Side-chain swaps in an antibody Fv against a ribbon-helix-helix protein

The target was a bacterial ribbon-helix-helix domain-containing protein: MNDGARLDARNVKRSLSIAGHSTSISIEEPFWRALKALAAEENISLATLVARIDGERKEIGLSSALRLHVLRALQEKTAR

The starting Fv, numbered sequentially along each chain, was: VH: QVQLQESGPGLVKPSQTLSLTCSFSGFSSKYNYTTNGWIRQPSGKGLEWLAYIFSKRLTEYNPSLKSRLTISKDTSKNQVSLKITSVTAADTAVYFCARSERAKWYYWGQGTLVTVSS VL: DIQMTQSTSSLSASVGDRVTITCRASQRTDDFVAWYQQKPGKAVKLLIYYTSNLLSGVPSRFSGSGSGTDYTLTISSLQQEDFATYFCQQAYDNPFTFGQGTKLEIK

Predicted complex (target, then binder):
Amino acid sequence: MNDGARLDARNVKRSLSIAGHSTSISIEEPFWRALKALAAEENISLATLVARIDGERKEIGLSSALRLHVLRALQEKTAR
Amino acid sequence: QVQLQESGPGLVKPSQTLSLTCSFSGFSSKYNYTTNGWIRQPSGKGLEWLAYIFSKRLTEYNPSLKSRLTISKDTSKNQVSLKITSVTAADTAVYFCARSERAKWYYWGQGTLVTVSS
Amino acid sequence: DIQMTQSTSSLSASVGDRVTITCRASQRTDDFVAWYQQKPGKAVKLLIYYTSNLLSGVPSRFSGSGSGTDYTLTISSLQQEDFATYFCQQAYDNPFTFGQGTKLEIK
Repeated sequence: MNDGARLDARNVKRSLSIAGHSTSISIEEPFWRALKALAAEENISLATLVARIDGERKEIGLSSALRLHVLRALQEKTAR
Repeated sequence: QVQLQESGPGLVKPSQTLSLTCSFSGFSSKYNYTTNGWIRQPSGKGLEWLAYIFSKRLTEYNPSLKSRLTISKDTSKNQVSLKITSVTAADTAVYFCARSERAKWYYWGQGTLVTVSS
Repeated sequence: DIQMTQSTSSLSASVGDRVTITCRASQRTDDFVAWYQQKPGKAVKLLIYYTSNLLSGVPSRFSGSGSGTDYTLTISSLQQEDFATYFCQQAYDNPFTFGQGTKLEIK
């Protein structure tokens, strides 16, 4: 059980290598953990999931697209 | 019922192109991202990942084989295809397709044997 | 490339035994490690993903653990249907490599 049920809302900068290019992402730790879990559920790397979302986001900033992806995934799970 | 079935030529001559098709059914993709992939296993050996396709524009290939591989997806037919050009005896293997959906994990086909021989 | 090494290629055990199969990664995998079961003539089955998450429908006697570079699959009480070959795979970095496999045989 996770004793840290309170969300850490700090916006943390992270780096990933995507298609050979370093990409910098600023996102809150709970969203980052959720992205890892979603990537794991698909048996793909986190970098691959981010690349997919990045490629589909159009005009939305990358961090916003990632947060929206997490939100949509959770909404899909609760709507079941 | 989820099903995947590989279809391939059985026998291919060296230097030719190997074409494989995976037909799938019973999946839901309403709110899910999906991943389709190909894995192979030479006789008595380990598994080797070949490629994933996530959408028409987003693919990943094993770097050691990338120049010879093409993965493609036909959503209207529920099919994913793999082509391997310039085959040699080293490409002799059982070829598996696999598909994953978020919340529904990894389904593999039964595999189809492809032998590369003169 | 990240190499996944299963140091034991074959393991003999009896029904009811506790069995542990190990896998070592040559580099960090951030716990993106999966375990698969293969029986001759059958589709390969995913058992565990992200080191320790059991796939729905997989018996609870299967468990996974590990961190860093060392990962294990454990079968707590071996059943007749568990005799198979087991592969680990890292899903962290392309190419997504498999271990060589550990064949679990009836003693």

Nothing was measured in a laboratory: all structures and effects on binding were computed predictions.

1. When it came to heavy p.Tyr106Asp, predicted binding got worse than in the starting design, which served as the reference. In CDR-H3, the tyrosine had hydrogen-bonded to the backbone of target Glu41, Glu42 and Asn43 and rested against the latter two. The variant could not be placed reliably, but a short acid probably suited this acidic stretch poorly.

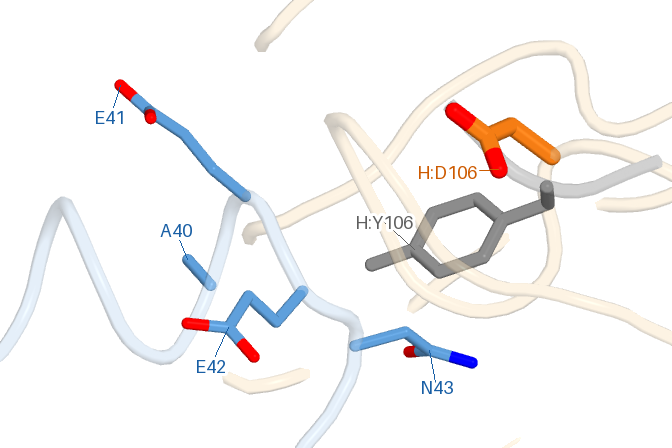
Heavy p.Tyr106Asp overlaid on the reference pose, with the old side chain gray, the new one orange and target Ala40 to Asn43 blue. Each close-up shows one of several predicted models, with close polar atoms joined by dashes; the text follows the consensus of the predictions, so the two can differ.

2. Heavy p.Tyr106Ala was tried, and modelled binding dropped. No dependable binding arrangement emerged. Alanine removed the ring and hydroxyl without adding charge, so the two swaps at this position suggested that tyrosine's own contacts mattered.

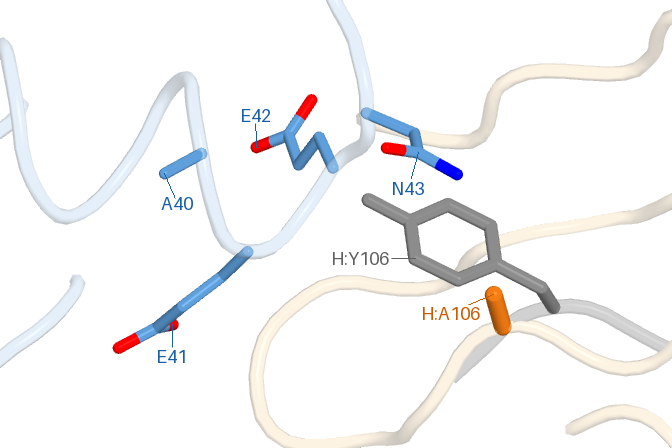
Heavy p.Tyr106Ala beside target Glu41, Glu42 and Asn43.

3. With light p.Tyr92Val, the binder was predicted to grip the target less well. This CDR-L3 tyrosine had only grazed target Ser45, and the variant's placement was uncertain. So faint a contact did not explain the loss.

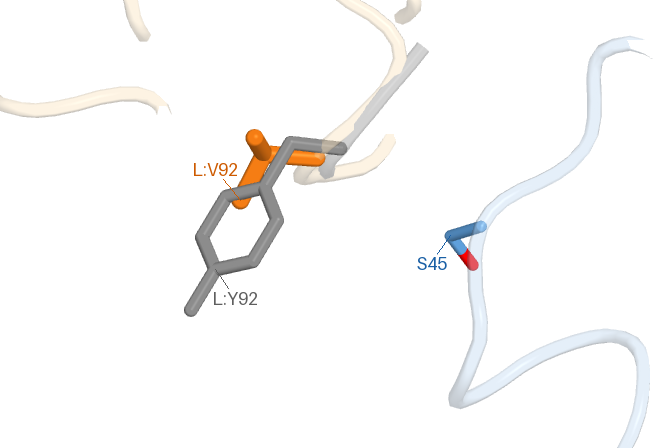
Light p.Tyr92Val overlaid near target Ser45.

4. The heavy p.Tyr31Phe variant had lower computed affinity than the reference. The CDR-H1 tyrosine had made no lasting target contact, and the new complex was unresolved, leaving the cost of removing its hydroxyl unexplained.

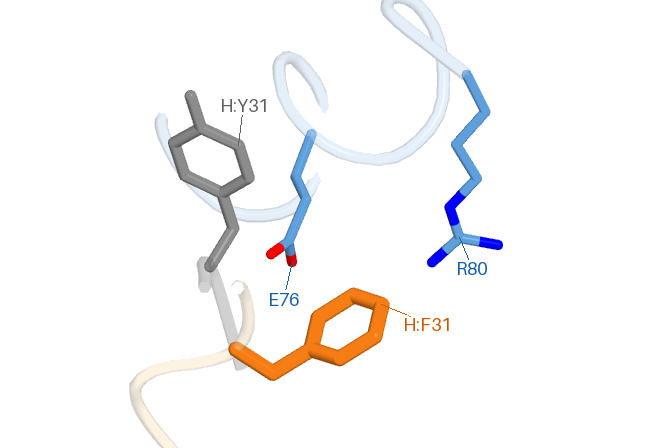
Heavy p.Tyr31Phe overlaid near target Glu76 and Arg80.

5. Heavy p.Tyr52Phe left the Fv a weaker binder in the prediction. The CDR-H2 tyrosine had leaned on target Ile44 and hydrogen-bonded to the backbone of target Asn43. No trustworthy pose was found, but since phenylalanine kept the ring, the missing hydroxyl was the likely cause.

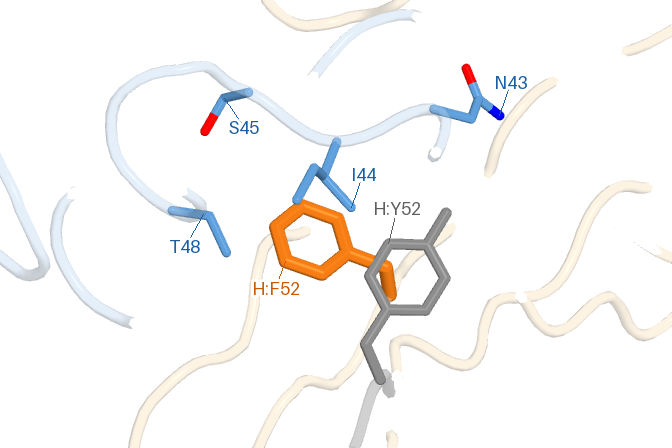
Heavy p.Tyr52Phe with target Asn43, Ile44, Ser45 and Thr48.

6. Heavy p.Thr35Val was expected to lower affinity. The CDR-H1 threonine had brushed target Glu42 and Ile44; valine's contacts could not be established. The two residues being similar in size, a polar group may have been preferred here.

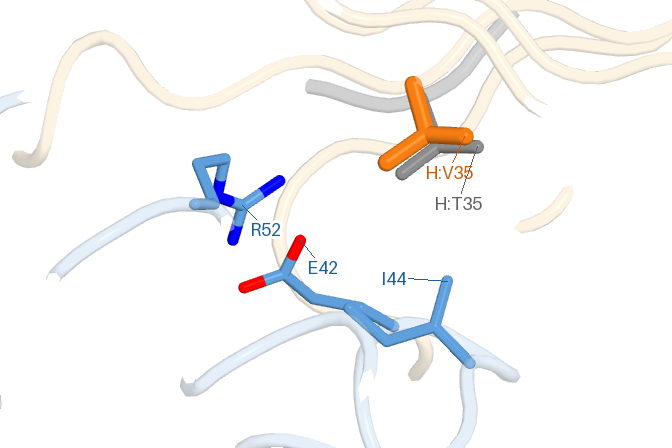
Heavy p.Thr35Val overlaid near target Glu42, Ile44 and Arg52.

7. As for heavy p.Leu58Glu, predicted binding stayed about where it was. Leucine in CDR-H2 had lain against target Arg52, whereas glutamate only skimmed target Ala51 and Gly55. Placing an acid near an arginine was not enough to produce a salt bridge, and the swap was not kept.

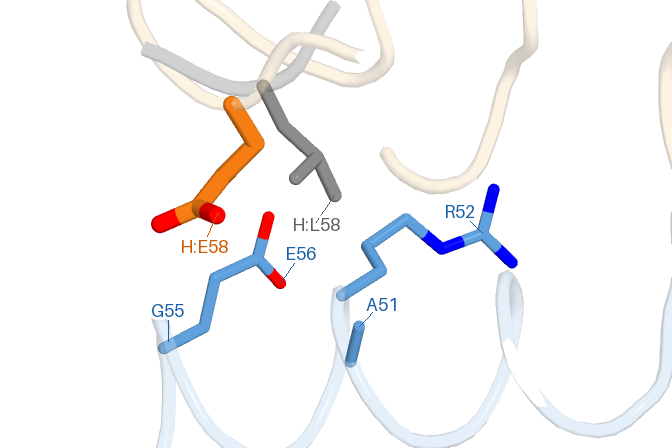
Heavy p.Leu58Glu with target Ala51, Arg52 and Gly55.

8. Heavy p.Ser100Leu was tried, and binding fell, according to the model. The CDR-H3 serine had hydrogen-bonded to the backbone of target Glu42. Leucine lacked the hydroxyl and may also have crowded the site, although its position remained uncertain.

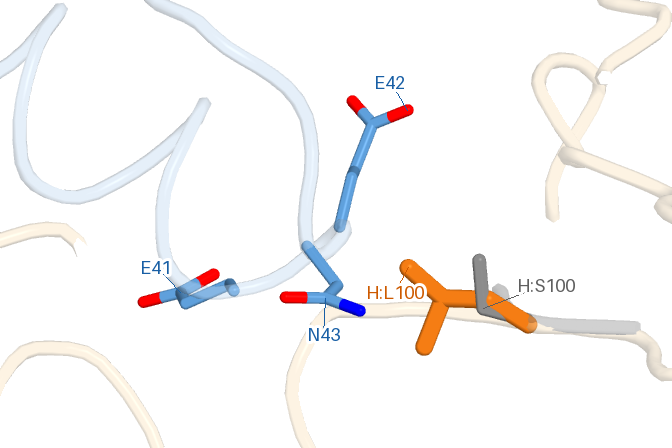
Heavy p.Ser100Leu overlaid near target Glu41, Glu42 and Asn43.

9. With heavy p.Thr35Gly and light p.Phe96Leu together, the predicted grip weakened. The threonine had made glancing contact with target Glu42 and Ile44, while the CDR-L3 phenylalanine had pressed against target Ser45. Both swaps removed bulk, but the variant had no reliable pose and neither could be blamed alone.

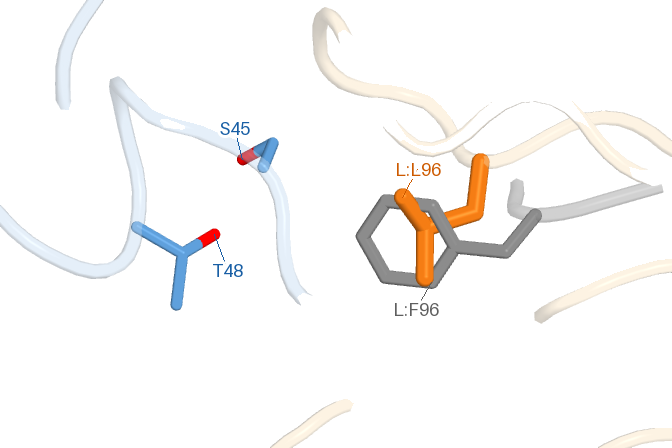
Light p.Phe96Leu with target Ser45 and Thr48.

10. The light p.Tyr49Asn variant had computed affinity similar to the reference. The framework tyrosine had covered target Ala40 and Glu41; asparagine instead hydrogen-bonded to the backbone of that alanine. Elsewhere, heavy Leu58 gained contact with target Ala51. Gains and losses apparently balanced, and the tyrosine stayed.

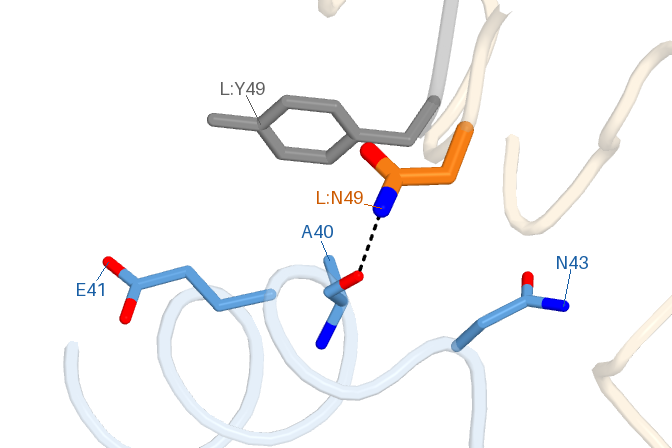
Light p.Tyr49Asn with target Ala40, Glu41 and Asn43.

11. Light p.Ala91Ser left the Fv about as good a binder in the model. The CDR-L3 alanine had shared a backbone-to-backbone hydrogen bond with target Ser45, whereas serine only brushed target Asn43, Ile44 and Ser45. That bond seemed dispensable, but the swap offered no advantage and was set aside.

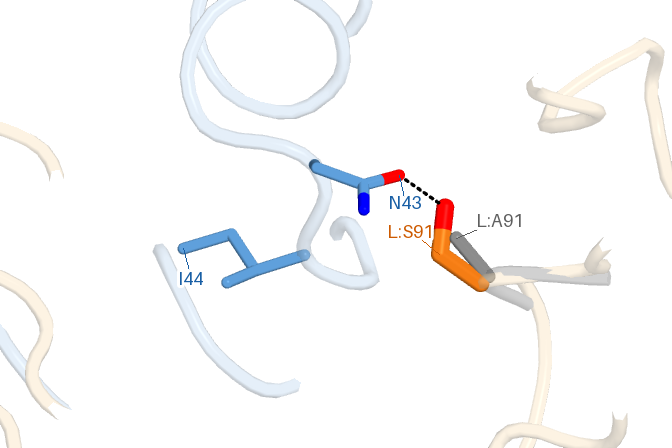
Light p.Ala91Ser beside target Asn43 and Ile44.

12. Heavy p.Arg102Phe combined with heavy p.Tyr106Leu was expected to reduce affinity. The CDR-H3 arginine had formed a salt bridge with target Glu76, and the tyrosine had bonded to the target backbone from Glu41 to Asn43. No clear pose emerged. Nonpolar side chains could not supply such bonds, a plausible cause, though each swap's share was unknown.

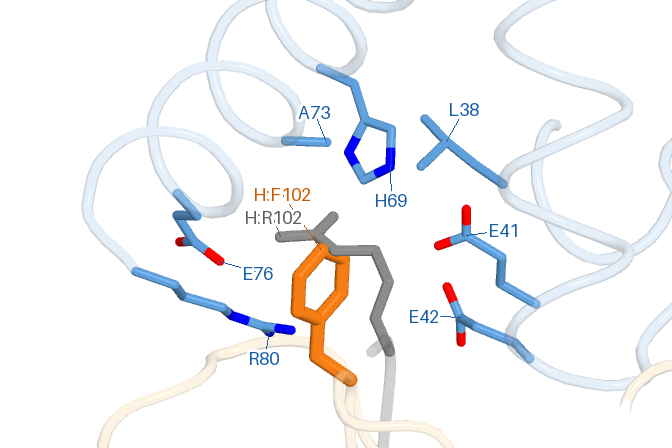
Heavy p.Arg102Phe among target residues including Glu41, Glu42 and Glu76.

13. When it came to heavy p.Arg102Phe with light p.Phe32Tyr, predicted binding got worse. One swap removed the charge that had paired with target Glu76. The other added a hydroxyl to a CDR-L1 ring seated against target Lys36, Ala39 and Ala40. Either could have hurt, and the uncertain complex did not distinguish them.

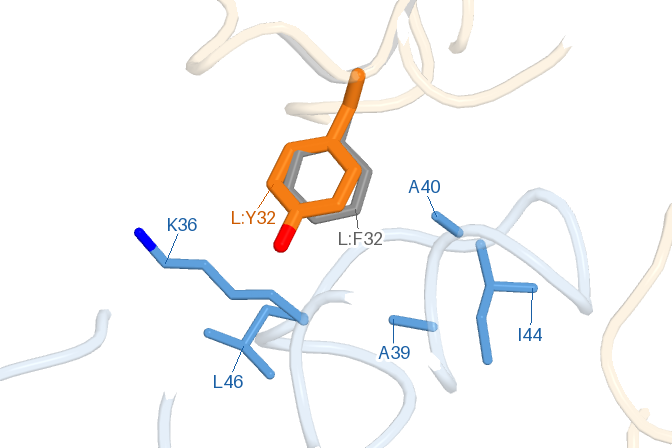
Light p.Phe32Tyr overlaid near target Lys36, Ala39 and Ala40.

14. Heavy p.Tyr31Gln was tried, and modelled binding held steady. Neither residue engaged the target consistently, though heavy Tyr106 stopped resting on target Asn43. Set beside the phenylalanine result, this hinted at a preference for polarity at heavy position 31 that the contacts did not explain. The starting design remained the reference.

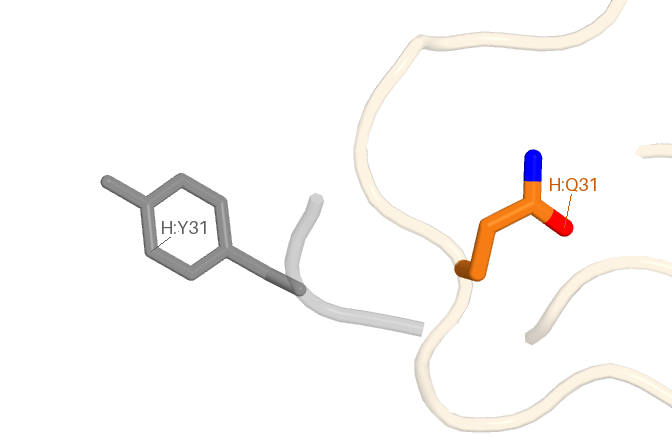
Heavy p.Tyr31Gln, with the old binder overlaid on the new pose and no target residue close enough to draw.

15. With heavy p.Leu58Phe and heavy p.Trp105Gly, the binder was predicted to grip the target better. Where leucine had met target Arg52, phenylalanine spread across target Thr48, Ala51 and Arg52. Heavy position 105, in CDR-H3, had no stable contact before or after. Elsewhere, heavy Tyr33 gained packing against target Leu49, and heavy Tyr52 gained hydrogen bonds to target Thr48 and the backbone of target Ser45. The broader ring plausibly fitted this helix face better, but removing tryptophan might also have let the loops settle, so neither swap earned sole credit. Both entered the new reference.

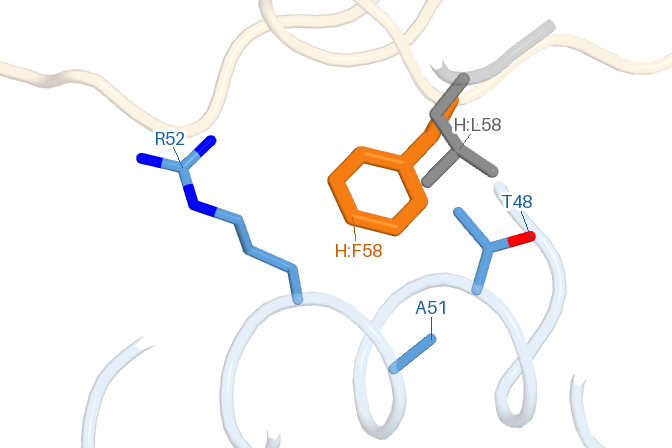
Heavy p.Leu58Phe near target Thr48, Ala51 and Arg52, with the old binder overlaid on the new pose.

16. The light p.Tyr92Glu variant had higher computed affinity than that reference. Tyrosine had no persistent target contact there, whereas glutamate formed a salt bridge with target Lys36. Heavy Tyr52 and heavy Glu60 also gained hydrogen bonds to target Ser45. In exchange, heavy Tyr33 lost its packing with target Leu49 and His69, heavy Ser55 lost a hydrogen bond to target Arg52, and light Asp30 came near the like-charged target Glu29. The new charge pair, which valine could not have offered, probably helped outweigh these costs. This variant became the reference.

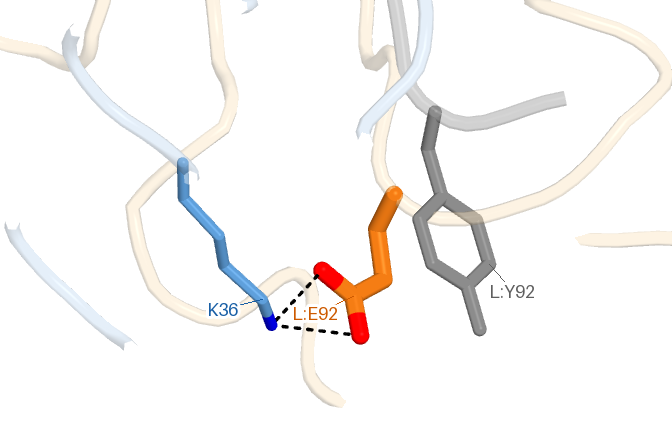
Light p.Tyr92Glu beside target Lys36.

17. Heavy p.Tyr33Phe left the Fv a far weaker binder in the prediction. The CDR-H1 tyrosine had lain against target Arg52 while hydrogen-bonding to target Glu56. The variant could not be positioned with confidence, but the large loss from deleting a hydroxyl suggested that this bond was an anchor. Tyrosine was retained.

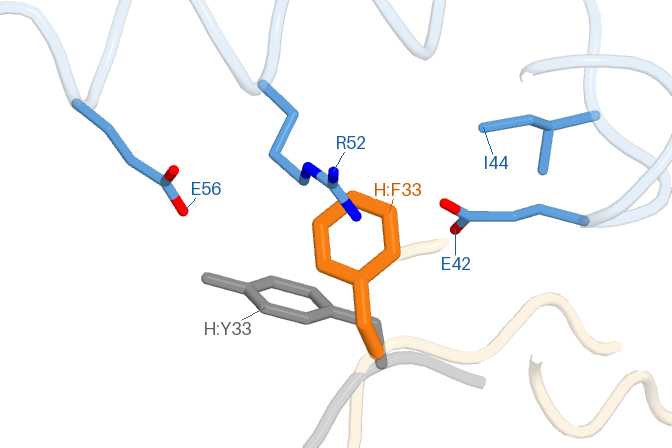
Heavy p.Tyr33Phe overlaid near target Glu42, Ile44, Arg52 and Glu56.

18. Light p.Ala91Lys was expected to raise affinity. In the current reference, alanine no longer held any steady contact, while lysine hydrogen-bonded to the backbone of target Asn43. Its long, flexible side chain probably reached an acceptor that the short serine had not secured in the earlier background. The swap was kept.

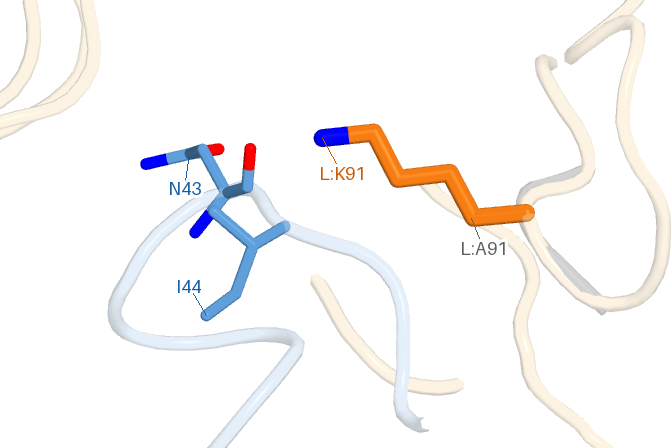
Light p.Ala91Lys beside target Asn43 and Ile44.

The best design overall came from variant 18: VH: QVQLQESGPGLVKPSQTLSLTCSFSGFSSKYNYTTNGWIRQPSGKGLEWLAYIFSKRFTEYNPSLKSRLTISKDTSKNQVSLKITSVTAADTAVYFCARSERAKGYYWGQGTLVTVSS VL: DIQMTQSTSSLSASVGDRVTITCRASQRTDDFVAWYQQKPGKAVKLLIYYTSNLLSGVPSRFSGSGSGTDYTLTISSLQQEDFATYFCQQKEDNPFTFGQGTKLEIK

It carried heavy p.Leu58Phe, heavy p.Trp105Gly, light p.Ala91Lys and light p.Tyr92Glu. Its predicted binding was far better than the starting design's, and its interface was modelled with moderate confidence.

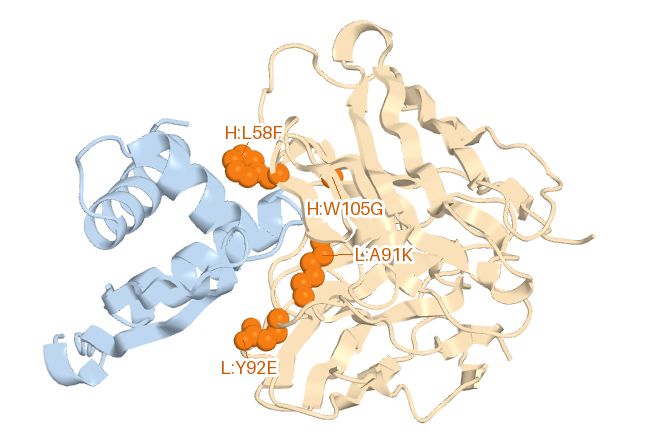
The whole final complex, with the target pale blue, the binder pale orange and side chains that differ from the start as orange spheres.

Against the target helix bearing Thr48, Ala51, Arg52 and Glu56, the predictions favored aromatic side chains: heavy Tyr33, Tyr52, Phe54 and Phe58. Both tyrosines appeared to need their hydroxyls, heavy Tyr33 most of all. Heavy Phe54 was never varied, and heavy Phe58 was assessed only alongside heavy Gly105.

Along target Glu42 to Ser45, they favored hydrogen-bonding partners. In the final model, heavy Thr35 bonded to the backbone of target Glu42, heavy Ser100 and light Lys91 to target Asn43, and heavy Tyr52 and Glu60 to target Ser45. The rings of heavy Tyr106 and light Phe96 lay against the same stretch.

Elsewhere, the favored design matched charges. Light Asp30, Asp31 and Glu92 faced the basic patch of target Arg33 and Lys36, while heavy Arg102 bridged to target Glu42 and Glu76. Light Phe32, Tyr49 and Tyr50 covered the target helix from Lys36 to Glu41, though light position 49 also tolerated asparagine.

The predictions argued against stripping hydroxyls from heavy positions 33, 35, 52 and 100, replacing heavy Tyr106 with a small residue, or placing phenylalanine at heavy 31 or valine at light 92. Losing heavy Arg102 was disfavored too, though only in paired swaps. Overall, they favored keeping the polar anchors while giving loosely engaged positions the reach or charge to meet a nearby target group.